The target is a MerR family transcriptional regulator from Actinomycetes, possibly a single domain of it.

Target sequence: MITIGQLARYAGVTIKAVRVYHQRGLLPEPARDDSGYRRYSAEDAVDLVKIKTLARAGVPLARVKELLAADSDEFAAAIAEIDRMLAERAEEIRRTRERIAELSCGDRLFVSTDVAEYLDRLHHLGISERSIRMERDIWILLQSVAPKQASDWIADKLNAIDDPQFRAIYLDYDAAFDCPPPTTRA

Starting minibinder sequence: MSKKEKKKAEIMFMNVFKAFLLELVENPDEETAEEKQKELEEIAKELGIDYSDFKEVFNKFIKKIL

Here is the predicted structure of the unmutated complex.
């Protein structure tokens, strides 16, 4: 029979952790002996190592109690369920990382496929980054406020963008936007 | 207007319209919005551009922000 300090040292946990496990009902708390010490068995040490192992793997303490009471088939089934849940969370994190990676490619996350293609076309035509950001922002708002018109208008823009006259006009507009015209004699 | 001049006017009008909508979203003001829609409608009329779809979009923006 060993003290709480000897038990904690053997299992590689703190005395505080042992007391938390008592509070949670994961490890039976023995009565104090005549000397005022709580005495623990070898079975208590084995159970504590099992609790530590599961807690370090990320098993919620509520599930640890269930697992300690399980027979070998129930234990295996519960571990498989926990692993499946962790796999689902990992996949969710992976999908989130992919969406964030699309943000570093600029505007694709917030706009339709057609708008993203149009913005890529403007980029390759030499339109300034400032004007591309303005286009992105207004297309996001147009799709929110007037989705039907936005859909019709972006289709028209994709058809028009191959026209060299369109490119020339837009480049003139883009250049004039950043620098006021020197005179207006018309 | 020539066919080329009309196409140029339509492209420029759409760009000016979009730029104005962004400005209005950043600085909402009902009197300014009314003045600018009136101006845009008059310009479209002079250029032979059908303003009806633009008017509908403009009114949806106004309803949303004012």
């Amino acid at each position: 029979m060993i003290t709480i300090g000897q038990l904690a040292r053997y299992a590689g946990v703190t005395i505080k952790a042992v007391r938390v496990y008592h509070q949670r009902g994961l490890l039976p708390e023995p009565a104090r002996d005549d000397s005022g010490y709580r005495r623990y068995s070898a079975e208590d040490a084995v159970d504590l190592v099992k609790i530590k192992t599961l807690a370090r793997a990320g098993v919620p303490l509520a599930r640890v109690k269930e697992l300690l009471a399980a027979d070998s088939d129930e234990f295996a089934a519960a571990i498989a369920e926990i692993d499946r849940m962790l796999a689902e969370r990992a996949e969710e994190i992976r999908r989130t990382r992919e969406r964030i990676a699309e943000l570093s490619c600029g505007d694709r996350l917030f706009v339709s496929t057609d708008v993203a293609e149009y913005l890529d076309r403007l980029h390759h035509l030499g339109i300034s980054e400032r004007s591309i950001r303005m286009e992105r922002d207004i297309w996001i708002l147009l799709q929110s406020v007037a989705p039907k018109q936005a859909s019709d208008w972006i289709a028209d823009k994709l058809n028009a963008i191959d026209d060299p006259q369109f490119r020339a006009i837009y480049l003139d507009y883009d250049a004039a936007f950043d620098c006021p015209p020197p005179t207006t004699r018309a | 207007m020539s066919k080329k001049e009309k196409k140029k006017a339509e492209i420029m009008f759409m760009n000016v319209f979009k730029a104005f909508l962004l400005e209005l979203v950043e600085n909402p003001d009902e009197e300014t919005a009314e003045e600018k829609q009136k101006e845009l409608e008059e310009i479209a009329k002079e250029l032979g551009i059908d303003y009806s779809d633009f008017k509908e979009v403009f009114n949806k923006f106004i309803k949303k922000i004012l």

All structures and binding effects described here were computed, and none has been tested by experiment.

## Design 1

M12L/N15Y/K60F was predicted to bind far worse than the starting design, the first incumbent. Binder Met12 had lain against target Ile169 and Tyr173, Asn15 against Tyr173, and Lys60 against Ala146. The variant could not be placed reliably on the target, so its contacts offered no explanation.

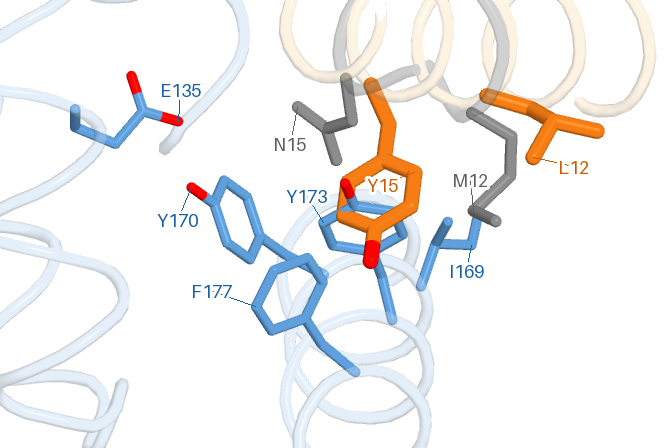
N15Y and M12L, overlaid on the earlier pose near target Ile169, Tyr170 and Tyr173, with old side chains gray, new ones orange and target residues blue. Here and below, any dashes link polar atoms that lie close in one sampled model; some don't hold up in repeat predictions, and the text doesn't count them.

## Design 2

V16W/L22Y/V57M brought a large predicted loss. Binder Trp16 reached target Tyr173, Pro181 and Pro182, which valine had grazed or missed, and Tyr22 kept leucine's partners, Met134 and Ile138. Met57, on binder helix 3, added target Leu142. However, binder Glu56 lost its hydrogen bond to target Gln149, and Leu21 left Ile138. The larger side chains may have displaced their neighbors.

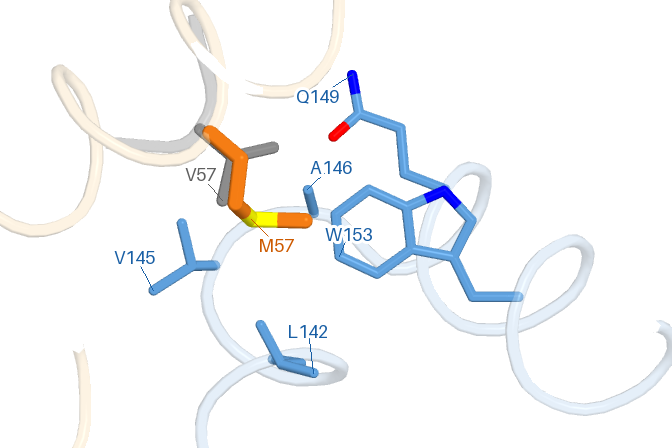
V57M beside target Leu142, Ala146, Gln149 and Trp153, with the old binder overlaid on the new pose.

## Design 3

A19R/L22Y left predicted binding about the same. Binder Ala19 had only brushed target Tyr173, whereas arginine reached Phe177 and Pro181 and hydrogen-bonded to the backbone of Phe177 and Cys179. Tyr22 again met target Met134 and Ile138. New salt bridges elsewhere may have been offset as binder Lys8 left target Ile169 and Leu21 left Ile138.

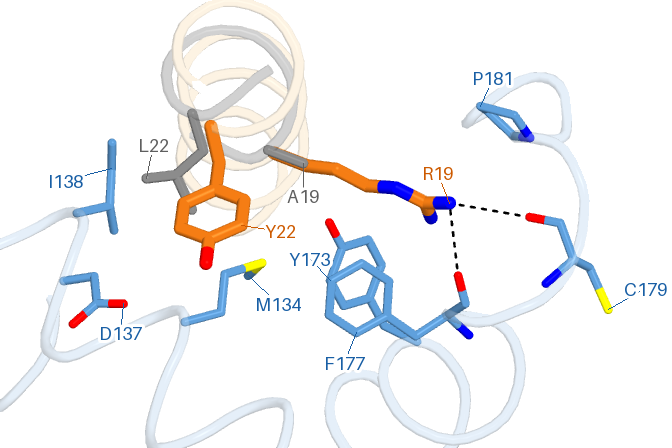
L22Y and A19R with target Met134, Ile138, Phe177 and Cys179.

## Design 4

I11R/A19G/F61I was predicted to destabilize the complex. Binder Arg11 traded isoleucine's nonpolar partners, target Phe166 and Ile169, for Ala160 and a salt bridge with Asp156. Gly19 made no lasting contact, and glycine tends to weaken helices. Binder Ile61 retained target Leu141 and Val145 but lacked phenylalanine's reach to Ile138 and Leu142. The binder shifted, and the salt bridge apparently did not repay the lost hydrophobic packing.

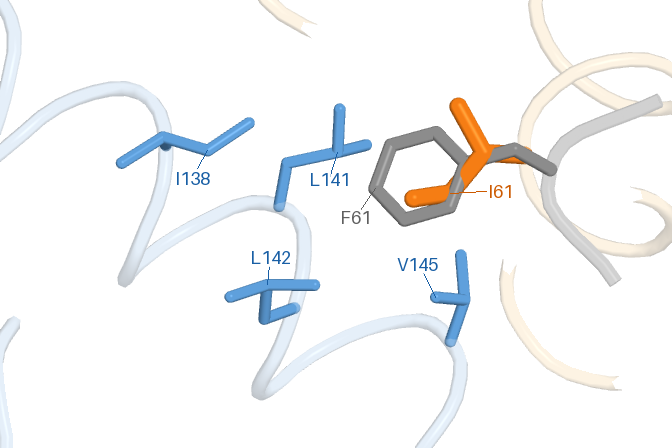
F61I beside target Ile138, Leu141, Leu142 and Val145.

## Design 5

K8N/K18Q/L22Y was predicted to bind better and became the incumbent. Binder Lys18 had formed a salt bridge with target Glu135 but sat near the positive Lys157. Neutral glutamine hydrogen-bonded to that lysine instead, kept Ile138 and added Leu142, plausibly relieving repulsion.

Binder Asn8 exchanged target Ile169 for Phe166 and a hydrogen bond to Asp163, while Tyr22 lay against Met134 and Asp137. L22Y had already appeared in a loss and a tie, so the gain more likely involved the other changes.

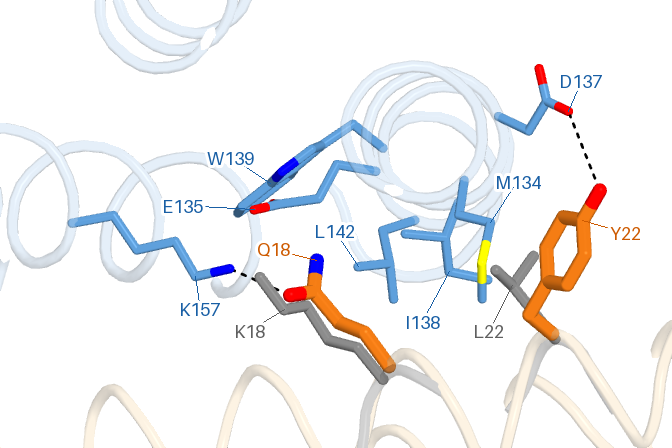
K18Q and L22Y with target Met134, Glu135, Asp137, Ile138, Leu142 and Lys157.

## Design 6

K4R/N15L/Q18W was about as likely to bind as the incumbent, by the model, and was not kept. Binder Trp18 spread across target Ile138, Trp139, Leu142 and Trp153 and hydrogen-bonded to Glu135. Leu15 touched target Tyr170 and Tyr173, but neither new residue preserved its predecessor's hydrogen bond to Lys157. Binder Arg4 gave up lysine's salt bridge with target Asp163. Added packing and lost polar contacts may have cancelled.

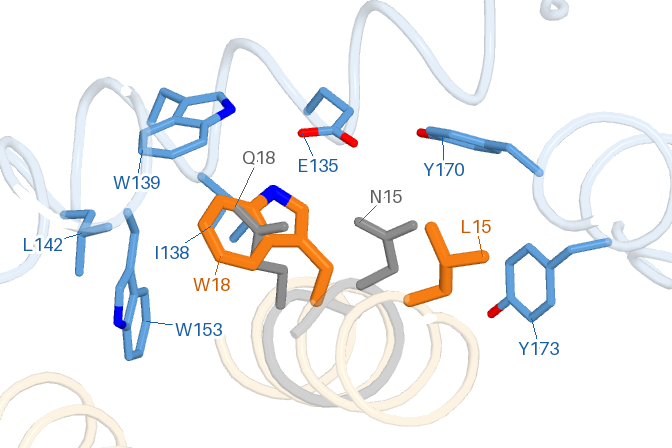
Q18W and N15L with target Glu135, Trp139, Trp153, Tyr170 and Tyr173.

## Design 7

I11V/A19R/E42R gave a predicted gain and was carried forward. Binder Val11 touched the same target residues as isoleucine: Asp156, Lys157, Ala160 and Phe166. Arg19 rested against target Met134 and Phe177, where alanine had hardly reached the surface. Position 42, on binder helix 2, had no persistent target contact before or after. Arginine's reach was a plausible contributor, although A19R had brought no net benefit in design 3.

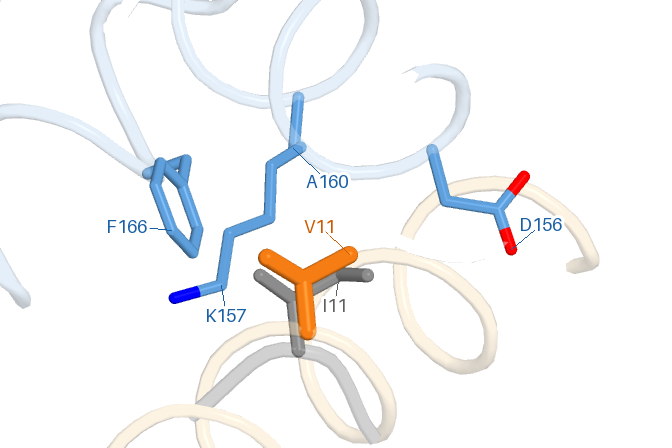
I11V beside target Asp156, Lys157, Ala160 and Phe166.

## Design 8

M12H/M14F/Y22W was predicted to destabilize the complex severely. Binder Met12 had nestled among target Phe166, Ile169, Tyr170 and Tyr173, and the more polar histidine held none of them. Phe14 gained target Trp139 but lost Asp156, while Trp22 added Asp137 and Ile138 to Met134. The binder moved, breaking the salt bridge from its Lys4 to target Asp163. Vacating methionine's hydrophobic patch was a likely cost.

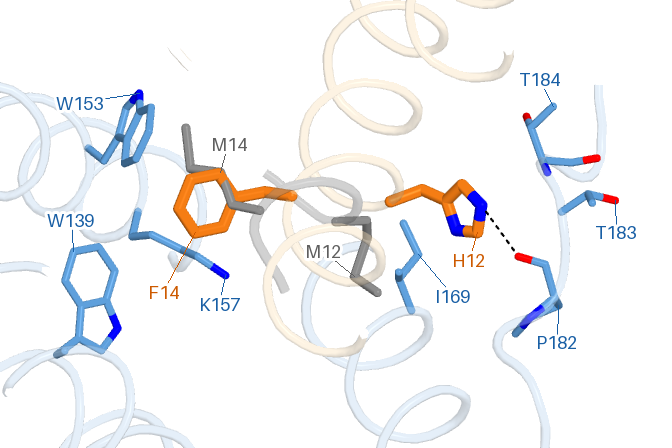
M14F and M12H with target Trp139, Trp153, Lys157 and Ile169.

## Design 9

N15S/D53E made no clear difference to predicted binding, so the incumbent stayed. Like asparagine, binder Ser15 hydrogen-bonded to target Lys157 and touched Tyr170, suggesting that a small polar residue sufficed. Binder Asp53 had grazed target Trp153; the longer glutamate reached Gln149 but approached the similarly charged Asp152.

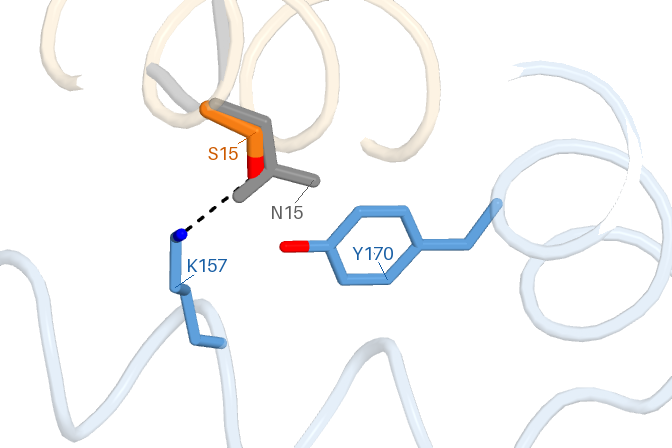
N15S beside target Lys157 and Tyr170, with the old binder overlaid on the new pose.

## Design 10

Q18S/Y22A/F61K was far less likely to bind, by the model. Binder Ser18 scarcely reached target Ile138 and Lys157, losing glutamine's hydrogen bond and its contact with Leu142. Ala22 still touched target Met134 and added Ile138. Binder Lys61 hydrogen-bonded to the backbone of target Val145 but abandoned Ile138, Leu141 and Leu142. Together, the changes probably left this hydrophobic surface poorly covered.

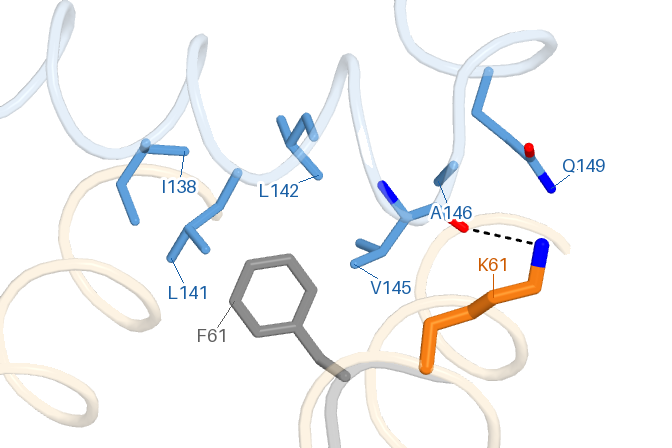
F61K with target Ile138, Leu141, Leu142 and Val145.

## Design 11

With N8M/K64M, predicted binding was essentially unchanged, and the incumbent remained. Binder Met8 kept target Phe166 and added Gln165 but could not reproduce asparagine's hydrogen bond to Asp163. Met64 extended lysine's contact with target Val145 to Leu141. Extra nonpolar contact at these ends of the interface seemed only to balance what was lost.

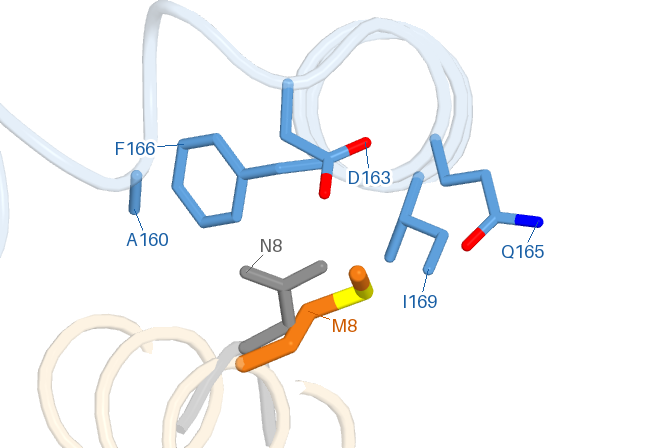
N8M near target Asp163, Gln165 and Phe166.

## Design 12

Q18F/K60L was predicted to stabilize the complex and replaced the incumbent. Binder Phe18 gave up glutamine's hydrogen bond but lay against target Glu135, Ile138, Trp139, Leu142, Trp153 and Lys157. An uncharged ring suited this largely hydrophobic pocket, much as tryptophan had fitted it in design 6. Binder Leu60 touched target Val145, as lysine had. The broader packing pointed to Phe18 as the main contributor, though neither change was tried alone.

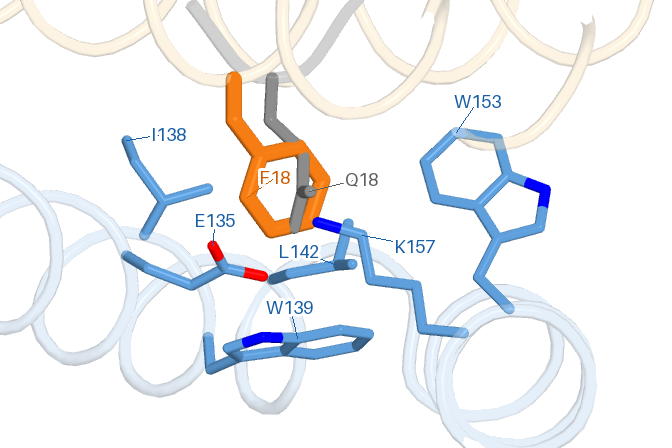
Q18F among target Glu135, Ile138, Trp139, Leu142, Trp153 and Lys157.

## Design 13

M12K/N15Q/F18K was predicted to bind much worse. Binder Lys12 lost methionine's whole hydrophobic patch. Lys18 restored the salt bridge with target Glu135, but lost Leu142 and Trp153 and again placed positive charge near Lys157. Binder Gln15 kept the hydrogen bond to target Lys157 and added bonds to Glu135 and Tyr173. These apparently could not compensate for putting charges at two hydrophobic sites.

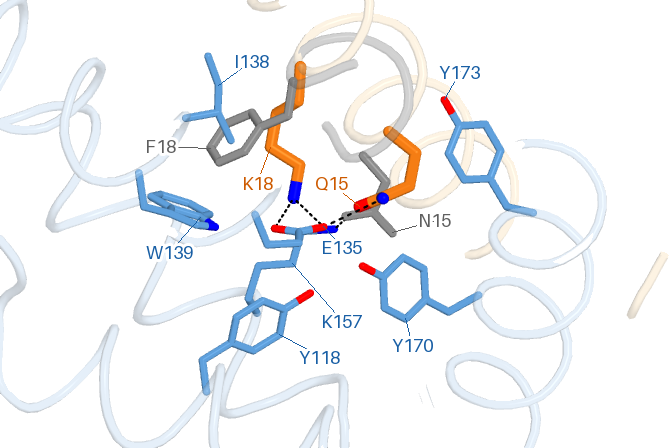
F18K and N15Q with target Glu135, Trp139, Lys157, Tyr170 and Tyr173.

## Design 14

M12W/M14I/F54I produced a predicted loss. Binder Trp12 held target Phe166, Ile169 and Tyr173 but missed Tyr170. Ile14 kept target Trp153 and Lys157 but lost Asp156, and Ile54 still touched Trp153, though without an aromatic ring. All were hydrophobic replacements, so shape probably mattered: flexible methionines may have fitted better than rigid or branched side chains.

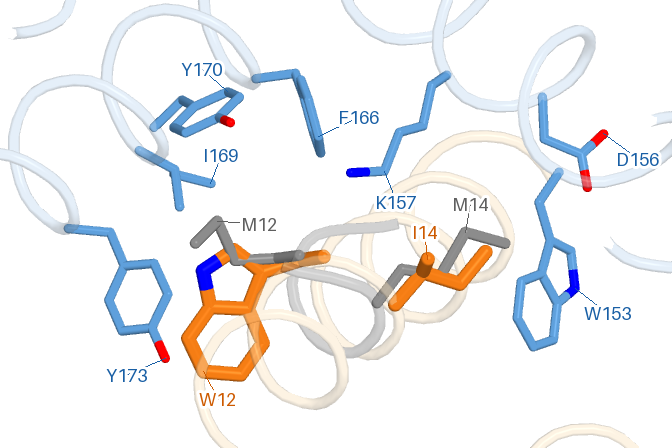
M12W and M14I with target Trp153, Asp156, Phe166, Ile169 and Tyr170.

## Design 15

F18I/V57Y was predicted to destabilize the complex greatly. Binder Ile18 retained target Glu135, Ile138 and Trp139 but fell short of Leu142, Trp153 and Lys157. Tyr57 left target Gln149, added Val145 and Ala146, and hydrogen-bonded to the backbone of Leu142, which binder Phe61 no longer touched. An underfilled pocket at position 18 and crowding at 57 could both have contributed.

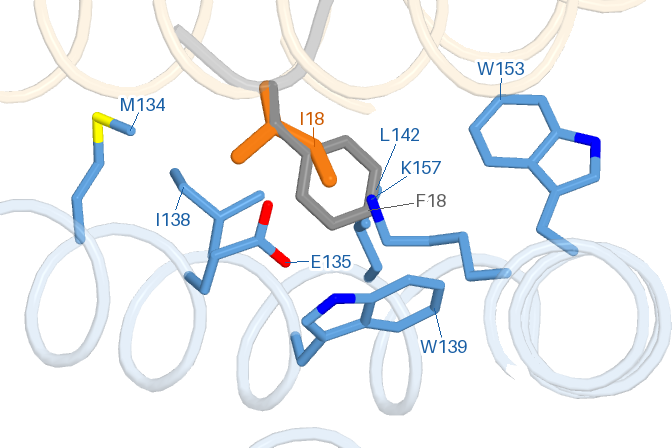
F18I among target Glu135, Ile138, Trp139, Leu142 and Trp153.

## The resulting binder

Design 12 was the best overall, predicted to bind far better than the start through a confidently modeled interface. Relative to the start, it carried K8N/I11V/K18F/A19R/L22Y/E42R/K60L.

Final sequence: MSKKEKKNAEVMFMNVFFRFLYELVENPDEETAEEKQKELERIAKELGIDYSDFKEVFNLFIKKIL

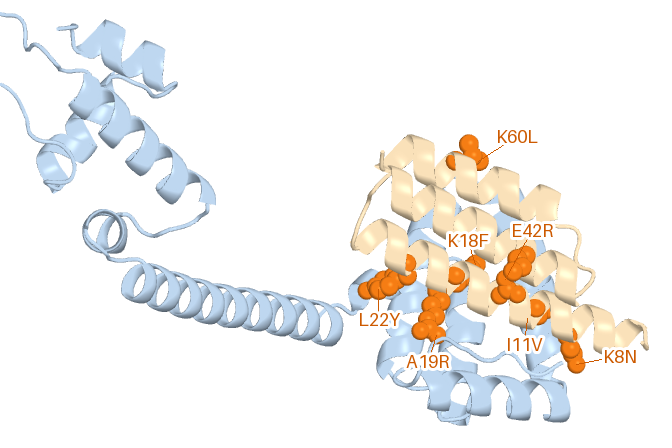
The final complex, with the target pale blue, the binder pale orange and side chains that differ from the start as orange spheres.

## What the predictions favored

The predictions favored a hydrophobic core on binder helix 1, supported by helix 3, although changes came in groups and individual roles remained inferences. Binder position 18 did best with phenylalanine, filling the pocket lined by target Ile138, Trp139, Leu142 and Trp153. Binder Met12 covered target Phe166, Ile169, Tyr170 and Tyr173, while Met14, Phe17, Phe54 and Val57 gathered around Trp153. Binder Phe61 covered target Leu141, Leu142 and Val145. Every design replacing binder residue 12, 14, 57 or 61 was predicted to bind worse.

Around that core, the model favored a compact nonpolar residue at binder position 11, a small hydrogen-bonding residue at 15 facing target Lys157, and long or aromatic side chains at 19 and 22 over Met134. Binder Lys7 and Asn8 complemented target Asp156 and Asp163, though methionine was tolerated at 8.

The predictions argued against charged or polar residues at binder positions 12 and 61, lysine or a short side chain at 18, extra bulk at 57, and trading core packing for additional hydrogen bonds or salt bridges.